# Shaping a nanobody against a clostridial CYTH domain protein

A surface rich in charged and amide side chains poses a chemical problem: water already satisfies these groups, so a binder must replace the hydrogen bonds it displaces while finding nonpolar surface to bury. The target here, a CYTH domain-containing protein from Clostridia, offered such a site, spread over helix, strand and loop. The binder was a 122-residue nanobody.

Target sequence: MNKEIERKFAVKYLPENLNVESIVHIKQAFIYRDKLTLIRIRDIKESYPKDKQIYIYTLKTKGDIEYNNNYDVAKKYEIENEIDKELFDKLIKNKISNIIEKTRIKIPIENNLKVEIDIYYDYLEGLLTAEIEFPNEELANKFQKPAWLGKELGYKKLSNRKLAEMTKDEWQKEVTKEMIENNNIIIKQLKDNYNIK

Starting nanobody: QVQLQESGGGLVQAGGSLRLSCAASGTVTDITKMGWYRQAPGKEREFVATINSDGDPLYADSVKGRFTISRDNAKNTVYLQMNSLKPEDTAVYYCAVGVTRRSPGLTLRIYWGQGTQVTVSS

Co-folded model of the target and the binder:
Amino acid sequence: MNKEIERKFAVKYLPENLNVESIVHIKQAFIYRDKLTLIRIRDIKESYPKDKQIYIYTLKTKGDIEYNNNYDVAKKYEIENEIDKELFDKLIKNKISNIIEKTRIKIPIENNLKVEIDIYYDYLEGLLTAEIEFPNEELANKFQKPAWLGKELGYKKLSNRKLAEMTKDEWQKEVTKEMIENNNIIIKQLKDNYNIK
Amino acid sequence: QVQLQESGGGLVQAGGSLRLSCAASGTVTDITKMGWYRQAPGKEREFVATINSDGDPLYADSVKGRFTISRDNAKNTVYLQMNSLKPEDTAVYYCAVGVTRRSPGLTLRIYWGQGTQVTVSS
């Protein structure tokens, strides 16, 4: 039973002393969706710490969601398996969404938290996000963002599920100029600093 | 360790040109970018230009169209051609070289030069 507590931020500037744990290039799309079920496939090419190529099939079913005045846990079934390239190539032909292409840079921070910086490409070019997954709501609510993170982004509107169904114009309406005005400079700094192509 | 040797600064009249150079020596494998920053008296150090290992430059808006950065990877040297100089370009110019290190994660270490004075008189 998995509960996802996530906060998503703009990136304000790039601090000097980041310790990068991993760098992966991701191409992903949905191949099935209904009210209860999502199927996503991902092409993942890791470039750091070592060169590695994998393809992943993920099936998620929505479980029971309980809301009351007290905290409740959303319940999901999830099946995730590595698949080979031949199967990936066949499944991607049946995509029902845009392909999201991004580079993900994982950076450990204090309290065993990690920031995932996503650099987006193609129709999402210019979008740059920093995501943090929290083990519980208490830590999420108490989190004091470091100065280099900007405004919090609307997670329901800018999730990868939502982004995969948006046009360029639609996602650009979900951000302010202040949230993205420095993105191209920061993206170039990231690419140059860590040799991301 | 990386050692940086800067040259090319000096006094020049407004509208003139200077060419800065910075040669990196020592442990110079894994240089990812090279560049220039500047600091005028009483101000914070500011970005001027960088160039990555593929030769793709990035410029501050205040210098676009007037300054050109280039690098010679065989000599581990970065150059800044400064044209149409203005009195507000007066500063100490610092060479900066970024080197990635592996252990235990991937970190970026910035090495700085000692600085070279550029003075633009009216």
């Amino acid at each position: 039973m998995n509960k996802e507590i996530e906060r998503k931020f703009a990136v304000k500037y790039l601090p000097e002393n980041l310790n990068v744990e991993s760098i992966v290039h991701i191409k992903q799309a949905f191949i099935y969706r209904d009210k209860l079920t999502l199927i996503r496939i991902r092409d993942i090419k890791e470039s750091y710490p070592k060169d590695k190529q994998i393809y992943i099939y993920t099936l998620k079913t929505k479980g029971d969601i309980e809301y009351n005045n007290n905290y409740d846990v959303a319940k999901k079934y999830e099946i995730e398996n590595e698949i080979d390239k031949e199967l990936f190539d066949k499944l991607i032909k049946n995509k029902i969404s845009n392909i999201i292409e991004k580079t993900r840079i994982k950076i450990p921070i204090e309290n065993n938290l990690k920031v995932e910086i996503d650099i987006y490409y193609d129709y999402l070019e210019g979008l740059l996000t920093a995501e943090i997954e929290f083990p519980n709501e208490e830590l999420a609510n108490k989190f004091q963002k470091p100065a280099w993170l900007g405004k919090e982004l609307g997670y329901k509107k800018l999730s990868n599920r939502k982004l995969a169904e948006m046009t360029k114009d639609e996602w650009q309406k979900e951000v302010t100029k202040e949230m993205i005005e420095n993105n191209n400079i920061i993206i170039k700094q990231l690419k140059d600093n860590y040799n991301i192509k | 360790q990386v050692q940086l040797q800067e040259s090319g600064g000096g006094l020049v009249q407004a509208g003139g040109s200077l060419r800065l150079s910075c040669a990196a020596s020592g442990t110079v494998t894994d240089i990812t970018k090279m560049g220039w920053y500047r600091q005028a008296p009483g101000k914070e150090r500011e970005f001027v230009a960088t160039i990555n290992s593929d030769g793709d430059p990035l410029y501050a808006d205040s210098v676009k169209g007037r300054f050109t950065i280039s690098r010679d990877n065989a000599k581990n040297t970065v150059y800044l051609q400064m044209n149409s100089l203005k009195p507000e370009d007066t500063a100490v110019y610092y060479c900066a070289v970024g080197v990635t290190r592996r252990s235990p994660g991937l970190t970026l270490r910035i090495y700085w030069g000692q600085g070279t004075q550029v003075t633009v008189s009216s």

All structures and outcomes here were predicted by a model, and none was measured. Residues are numbered sequentially along each chain, not by an antibody scheme. Mutations always refer to the nanobody, and the starting design served as the first lead.

## Trial 1: S53N + G105R + L106I

Ser53 in CDR2 and Gly105 and Leu106 in CDR3 had no assignable contacts, because the starting design could not be placed reliably on the target. Predicted affinity fell. The variant also lacked a dependable pose, leaving the drop unexplained.

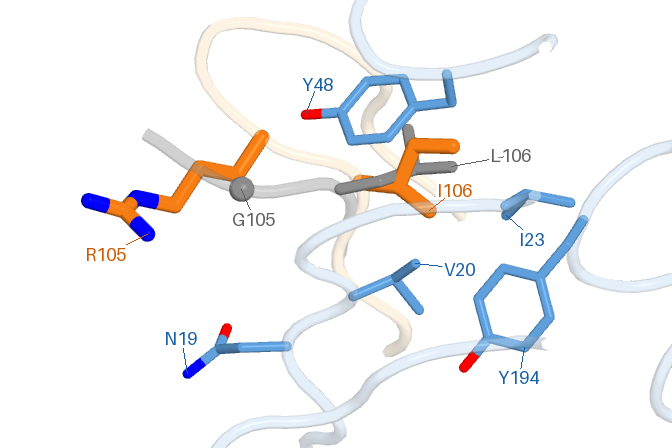
L106I and G105R near target Val20, Tyr48 and Tyr194, with old side chains gray, new ones orange and target residues blue. Each close-up shows one of several predicted models, with close polar atoms joined by dashes; the text follows the consensus of the predictions, so the two can differ.

## Trial 2: D56K

This mutation reversed the charge of CDR2's Asp56, which had no known partner. The variant underperformed in silico. Its placement remained uncertain, so no particular interaction could be blamed.

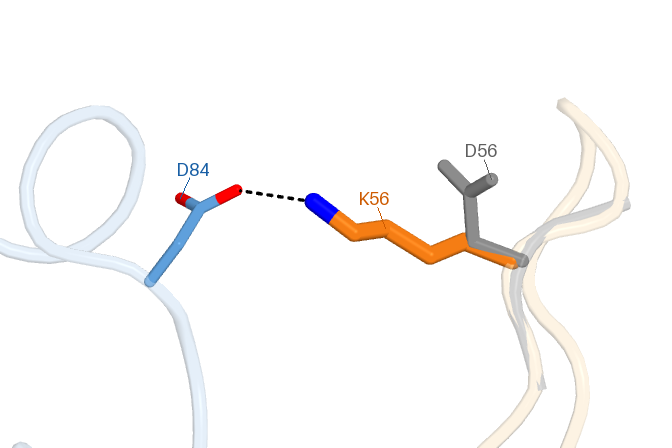
D56K and target Asp84, with the old binder laid onto the new pose.

## Trial 3: G98N

Gly98 in CDR3, also without known contacts, gained an amide side chain. Predicted affinity rose, and this became the current lead. In a now credible pose, Asn98 hydrogen-bonded to the target's helical Asn193 and packed against it. An amide can both donate and accept hydrogen bonds, so pairing with another probably supplied an anchor.

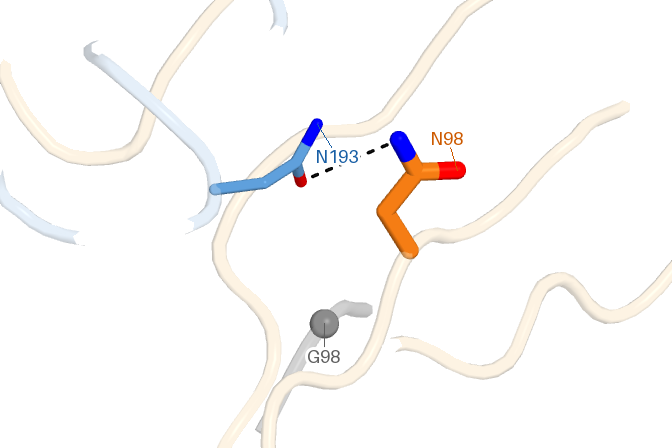
G98N beside target Asn193.

## Trial 4: T29S + K33L + T100V

In CDR1, Thr29 made no lasting contact, while Lys33 lay against target Gln189, Asp192 and Asn193 and formed a salt bridge with Asp192. CDR3's Thr100 touched target Asn193 and Tyr194 and hydrogen-bonded to the Asn193 backbone.

The variant was predicted to bind far more tightly, and all three mutations were kept. Ser29 stayed free, Leu33 rested on Gln189 and Asp192, and Val100 retained threonine's packing without its hydrogen bond. Elsewhere, binder Glu44 paired with target Lys12, Thr50 and Asp56 reached target Lys188, and Leu108 left Asn17, Asn193 and Tyr194. Shedding polar groups that are costly to bury may have helped, but no single mutation could be credited.

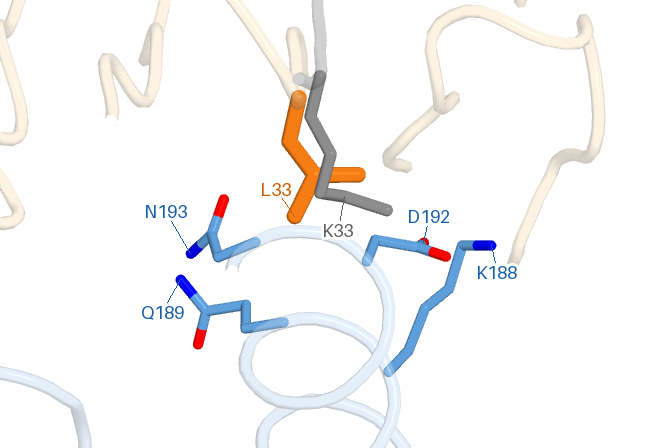
K33L beside target Lys188, Gln189, Asp192 and Asn193.

## Trial 5: V100P + L108F + R109N

In CDR3, Val100 covered target Asn193 and Tyr194, Leu108 touched Leu14 and Leu18 and bonded backbone to backbone with Leu18, and Arg109 hydrogen-bonded to Asn17. Predicted affinity fell steeply.

Pro100 lost steady contact. Phe108 moved onto Leu14, Glu16, Asn193 and Tyr194, its backbone bond shifting to Asn17, while Asn109 bonded to Glu16 and Asn17. Binder Ile110 lost its backbone bond to Glu16. The loop had apparently slipped out of register with the target strand.

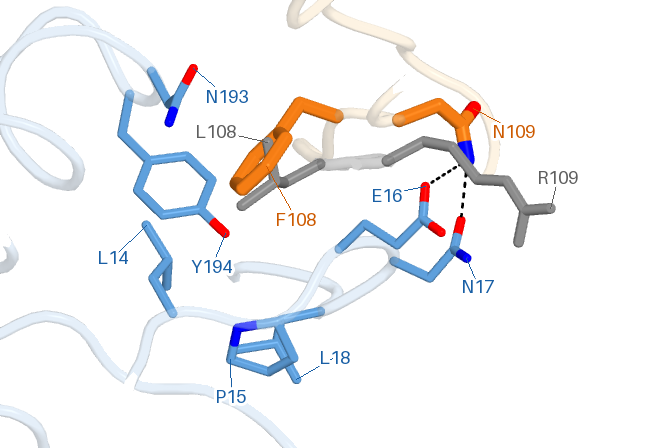
L108F and R109N near target Leu14 through Leu18, Asn193 and Tyr194.

## Trial 6: T32Y

CDR1's Thr32 nestled against target Asn193 and hydrogen-bonded to it. With tyrosine there, the nanobody was predicted to bind much more weakly. It adopted a different pose, with Tyr32 on target Asn81, Ile83 and Leu87. The ring was probably too large for the space beside Asn193.

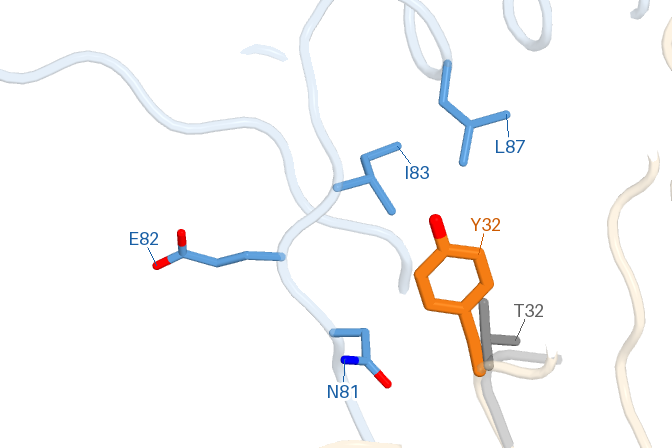
T32Y near target Asn81, Glu82, Ile83 and Leu87, with the old binder laid onto the new pose.

## Trial 7: V100H

Histidine replaced the valine lying against target Asn193 and Tyr194. This variant underperformed badly in silico. His100 hydrogen-bonded to the Asn193 backbone but packed on neither residue, and contacts with target Lys12 and Lys188 were lost. Close packing here seemed to be worth more than a hydrogen bond.

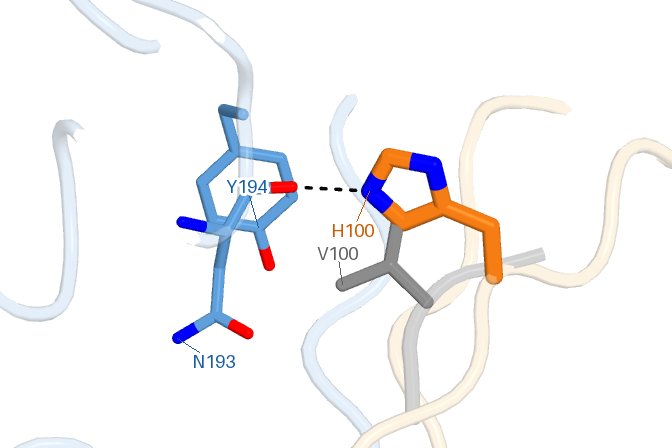
V100H beside target Asn193 and Tyr194.

## Trial 8: T32S + L58I + S103G

Thr32 bonded to target Asn193, CDR2's Leu58 touched target Ile185 and Lys188, and CDR3's Ser103 had no steady partner. Predicted affinity held about level, so the current lead stayed.

Ser32 and Ile58 reproduced the old contacts, as conservative substitutions often do, and Gly103 grazed target Tyr48. The Lys12 and Lys188 contacts lost in trial 7 vanished here too, while bonds to Gln189 and Tyr48 appeared, suggesting that these outer contacts were exchangeable.

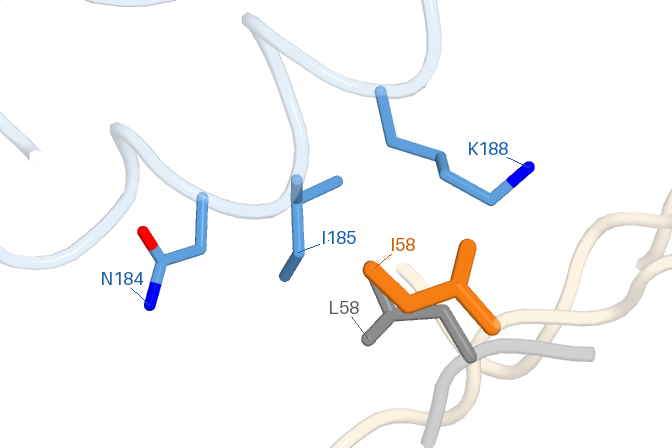
L58I beside target Asn184, Ile185 and Lys188.

## Trial 9: N98S

Asn98, hydrogen-bonded to target Asn193, was shortened to serine. A large fall in predicted affinity followed. Ser98 only brushed Asn193, and binder Ile110 came off target Leu14. Polarity alone was apparently insufficient: the side chain also needed asparagine's reach.

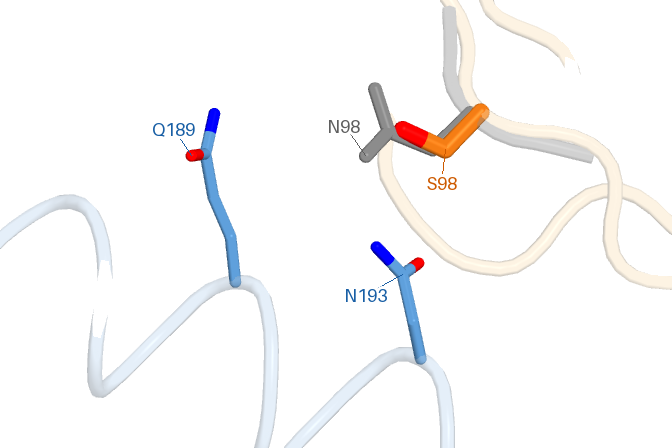
N98S beside target Gln189 and Asn193.

## Trial 10: L33Q

Leu33, resting on target Gln189 and Asp192, became a polar residue of similar size. Predicted affinity was essentially unchanged, and leucine was retained. Gln33 kept both contacts and added a hydrogen bond to Asp192, which perhaps only repaid the cost of stripping water from its amide.

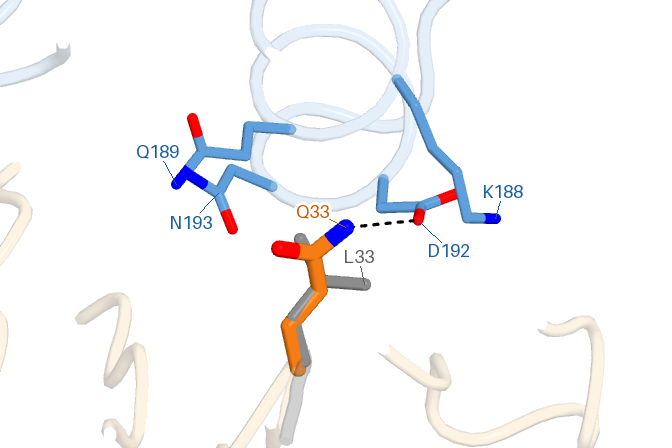
L33Q beside target Lys188, Gln189, Asp192 and Asn193.

## Trial 11: S53R + L58N

Ser53 had no persistent contact, and Leu58 lay on target Ile185 and Lys188. The pair outperformed the current lead in silico and replaced it.

Arg53 remained unengaged, and Asn58 touched only Lys188. Binder Asp56 traded its backbone hydrogen bond with Lys188 for a salt bridge, Thr50 left that lysine, and framework Tyr37 bonded to target Gln189. The salt bridge may explain the gain, although neither mutation was tested alone.

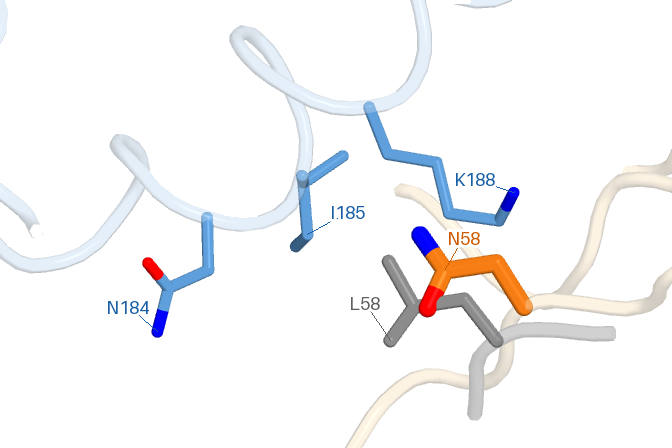
L58N beside target Asn184, Ile185 and Lys188.

## Trial 12: L33F + N98W

Aromatic residues replaced Leu33, which touched target Gln189 and Asp192, and Asn98, the partner of target Asn193. Predicted binding became far weaker. The nanobody relocated, placing Phe33 on target Tyr57, Leu59, Ile79 and Glu80, and Trp98 on Leu59. Added bulk, loss of the amide anchor, or both probably disfavored the earlier pose.

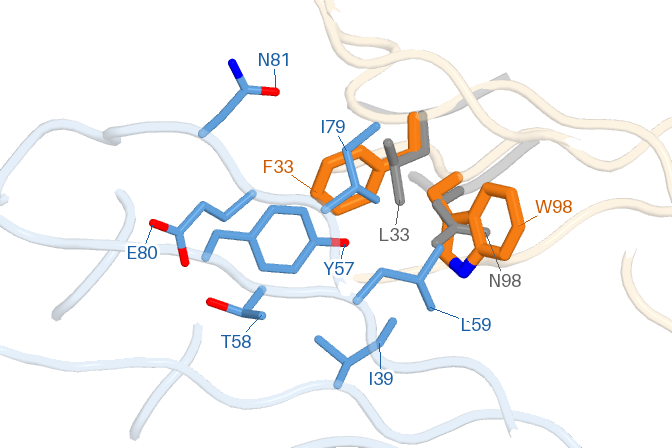
L33F and N98W near target Tyr57, Leu59, Ile79 and Glu80, with the old binder laid onto the new pose.

## Trial 13: N58P + I110L

Asn58 touched target Lys188, while CDR3's Ile110 packed on target Leu14 and Glu16 and shared a backbone bond with Glu16. Predicted affinity dropped sharply.

Pro58 still met Lys188, and Leu110 kept Glu16 but lost Leu14. Binder Leu108 swung from Leu18 toward Asn193 and Tyr194, and Trp112 stopped packing on Glu16. Isoleucine's strand-favoring shape may have held this segment in place, though proline could also have strained CDR2.

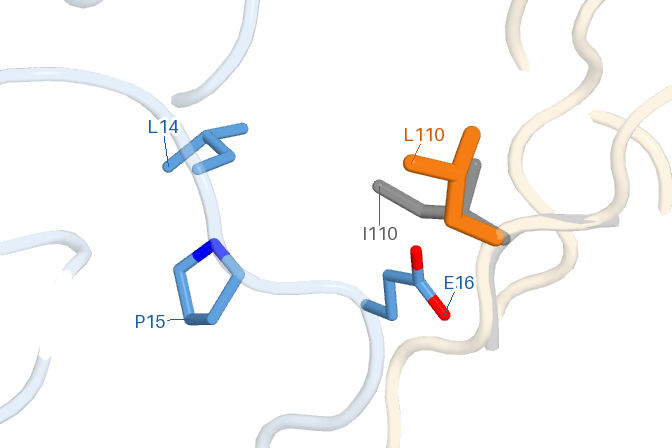
I110L beside target Leu14, Pro15 and Glu16.

## Trial 14: P57A + G105F + L106M

CDR2's Pro57 skimmed target Lys188, and Gly105 skimmed Tyr48. Leu106 packed on target Val20, Tyr48 and Tyr194, its backbone bonding to Val20 and Tyr48. The variant underperformed the current lead in silico.

Met106 preserved those contacts and added Ile23, Phe105 hardly engaged Tyr48, and Ala57 lost contact. The Asp56 salt bridge to target Lys188 broke, possibly because the neighboring proline had helped orient it.

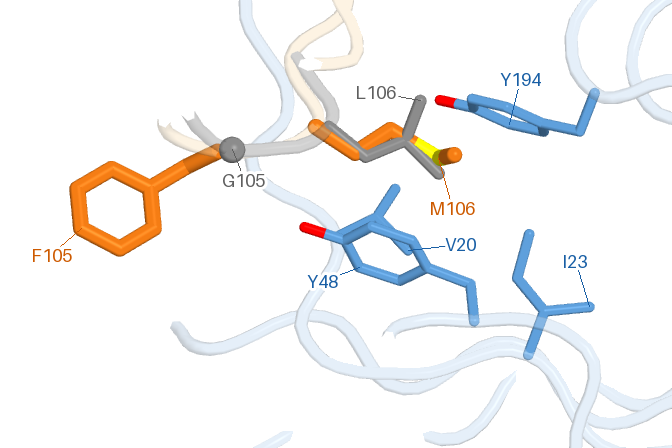
L106M and G105F near target Val20, Ile23, Tyr48 and Tyr194.

## Trial 15: L108Y + R109Y + I110R

Leu108, Arg109 and Ile110 ran along target Leu14, Glu16, Asn17 and Leu18, with backbone bonds at both ends. Predicted affinity plunged, and no reliable pose remained. Putting larger, more polar residues in place of both aliphatic side chains plausibly disrupted this pairing, though the individual effects were unresolved.

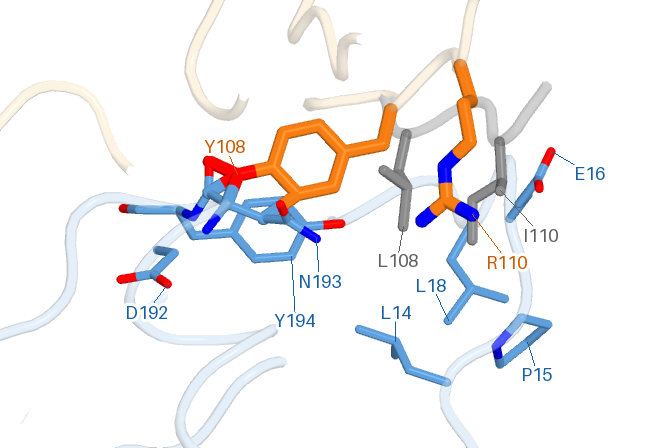
L108Y and I110R near target Leu14, Glu16, Leu18, Asn193 and Tyr194.

## The final design and what the target favors

The best design came from trial 11 and carried T29S, K33L, S53R, L58N, G98N and T100V. It had a confidently modelled interface and was predicted to bind far more tightly than the start.

Final nanobody: QVQLQESGGGLVQAGGSLRLSCAASGTVSDITLMGWYRQAPGKEREFVATINRDGDPNYADSVKGRFTISRDNAKNTVYLQMNSLKPEDTAVYYCAVNVVRRSPGLTLRIYWGQGTQVTVSS

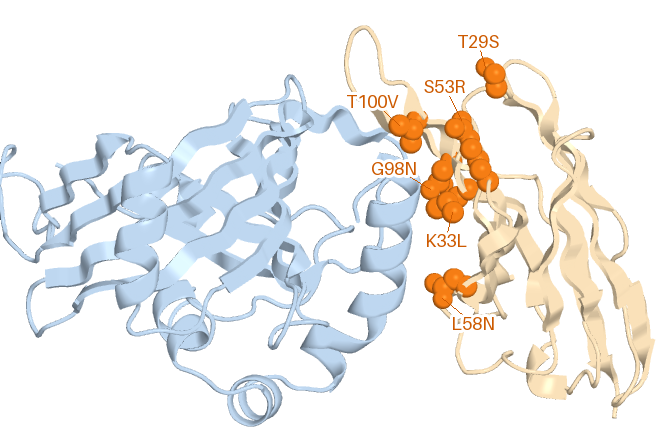
The final complex, with the target pale blue, the binder pale orange and side chains that differ from the start as orange spheres.

The predictions favor a close fit around target Asn193: asparagine at binder position 98, a small hydroxyl residue at 32, and valine at 100, which also covers Tyr194. Leucine or glutamine suits position 33, over Gln189 and Asp192. Target Lys188 appears best served by Asp56, alongside Pro57 and Asn58.

They also favor CDR3 pairing its backbone with target Glu16, Leu18 and Val20, with aliphatic Leu106, Leu108 and Ile110 supplying the packing and Arg109 bonding to Asn17. Framework Tyr37, Glu44, Phe47 and Trp112, together with CDR2's Asn52, complete the modelled interface.

The changes to avoid, on these predictions, are a large ring at 32, a shorter side chain at 98 and anything that sacrifices packing at 100. Aromatics at 33 and 98 and changes to 108 through 110 also warrant caution, although they were tested only in combination. An extra hydrogen bond was not in itself enough to raise predicted affinity.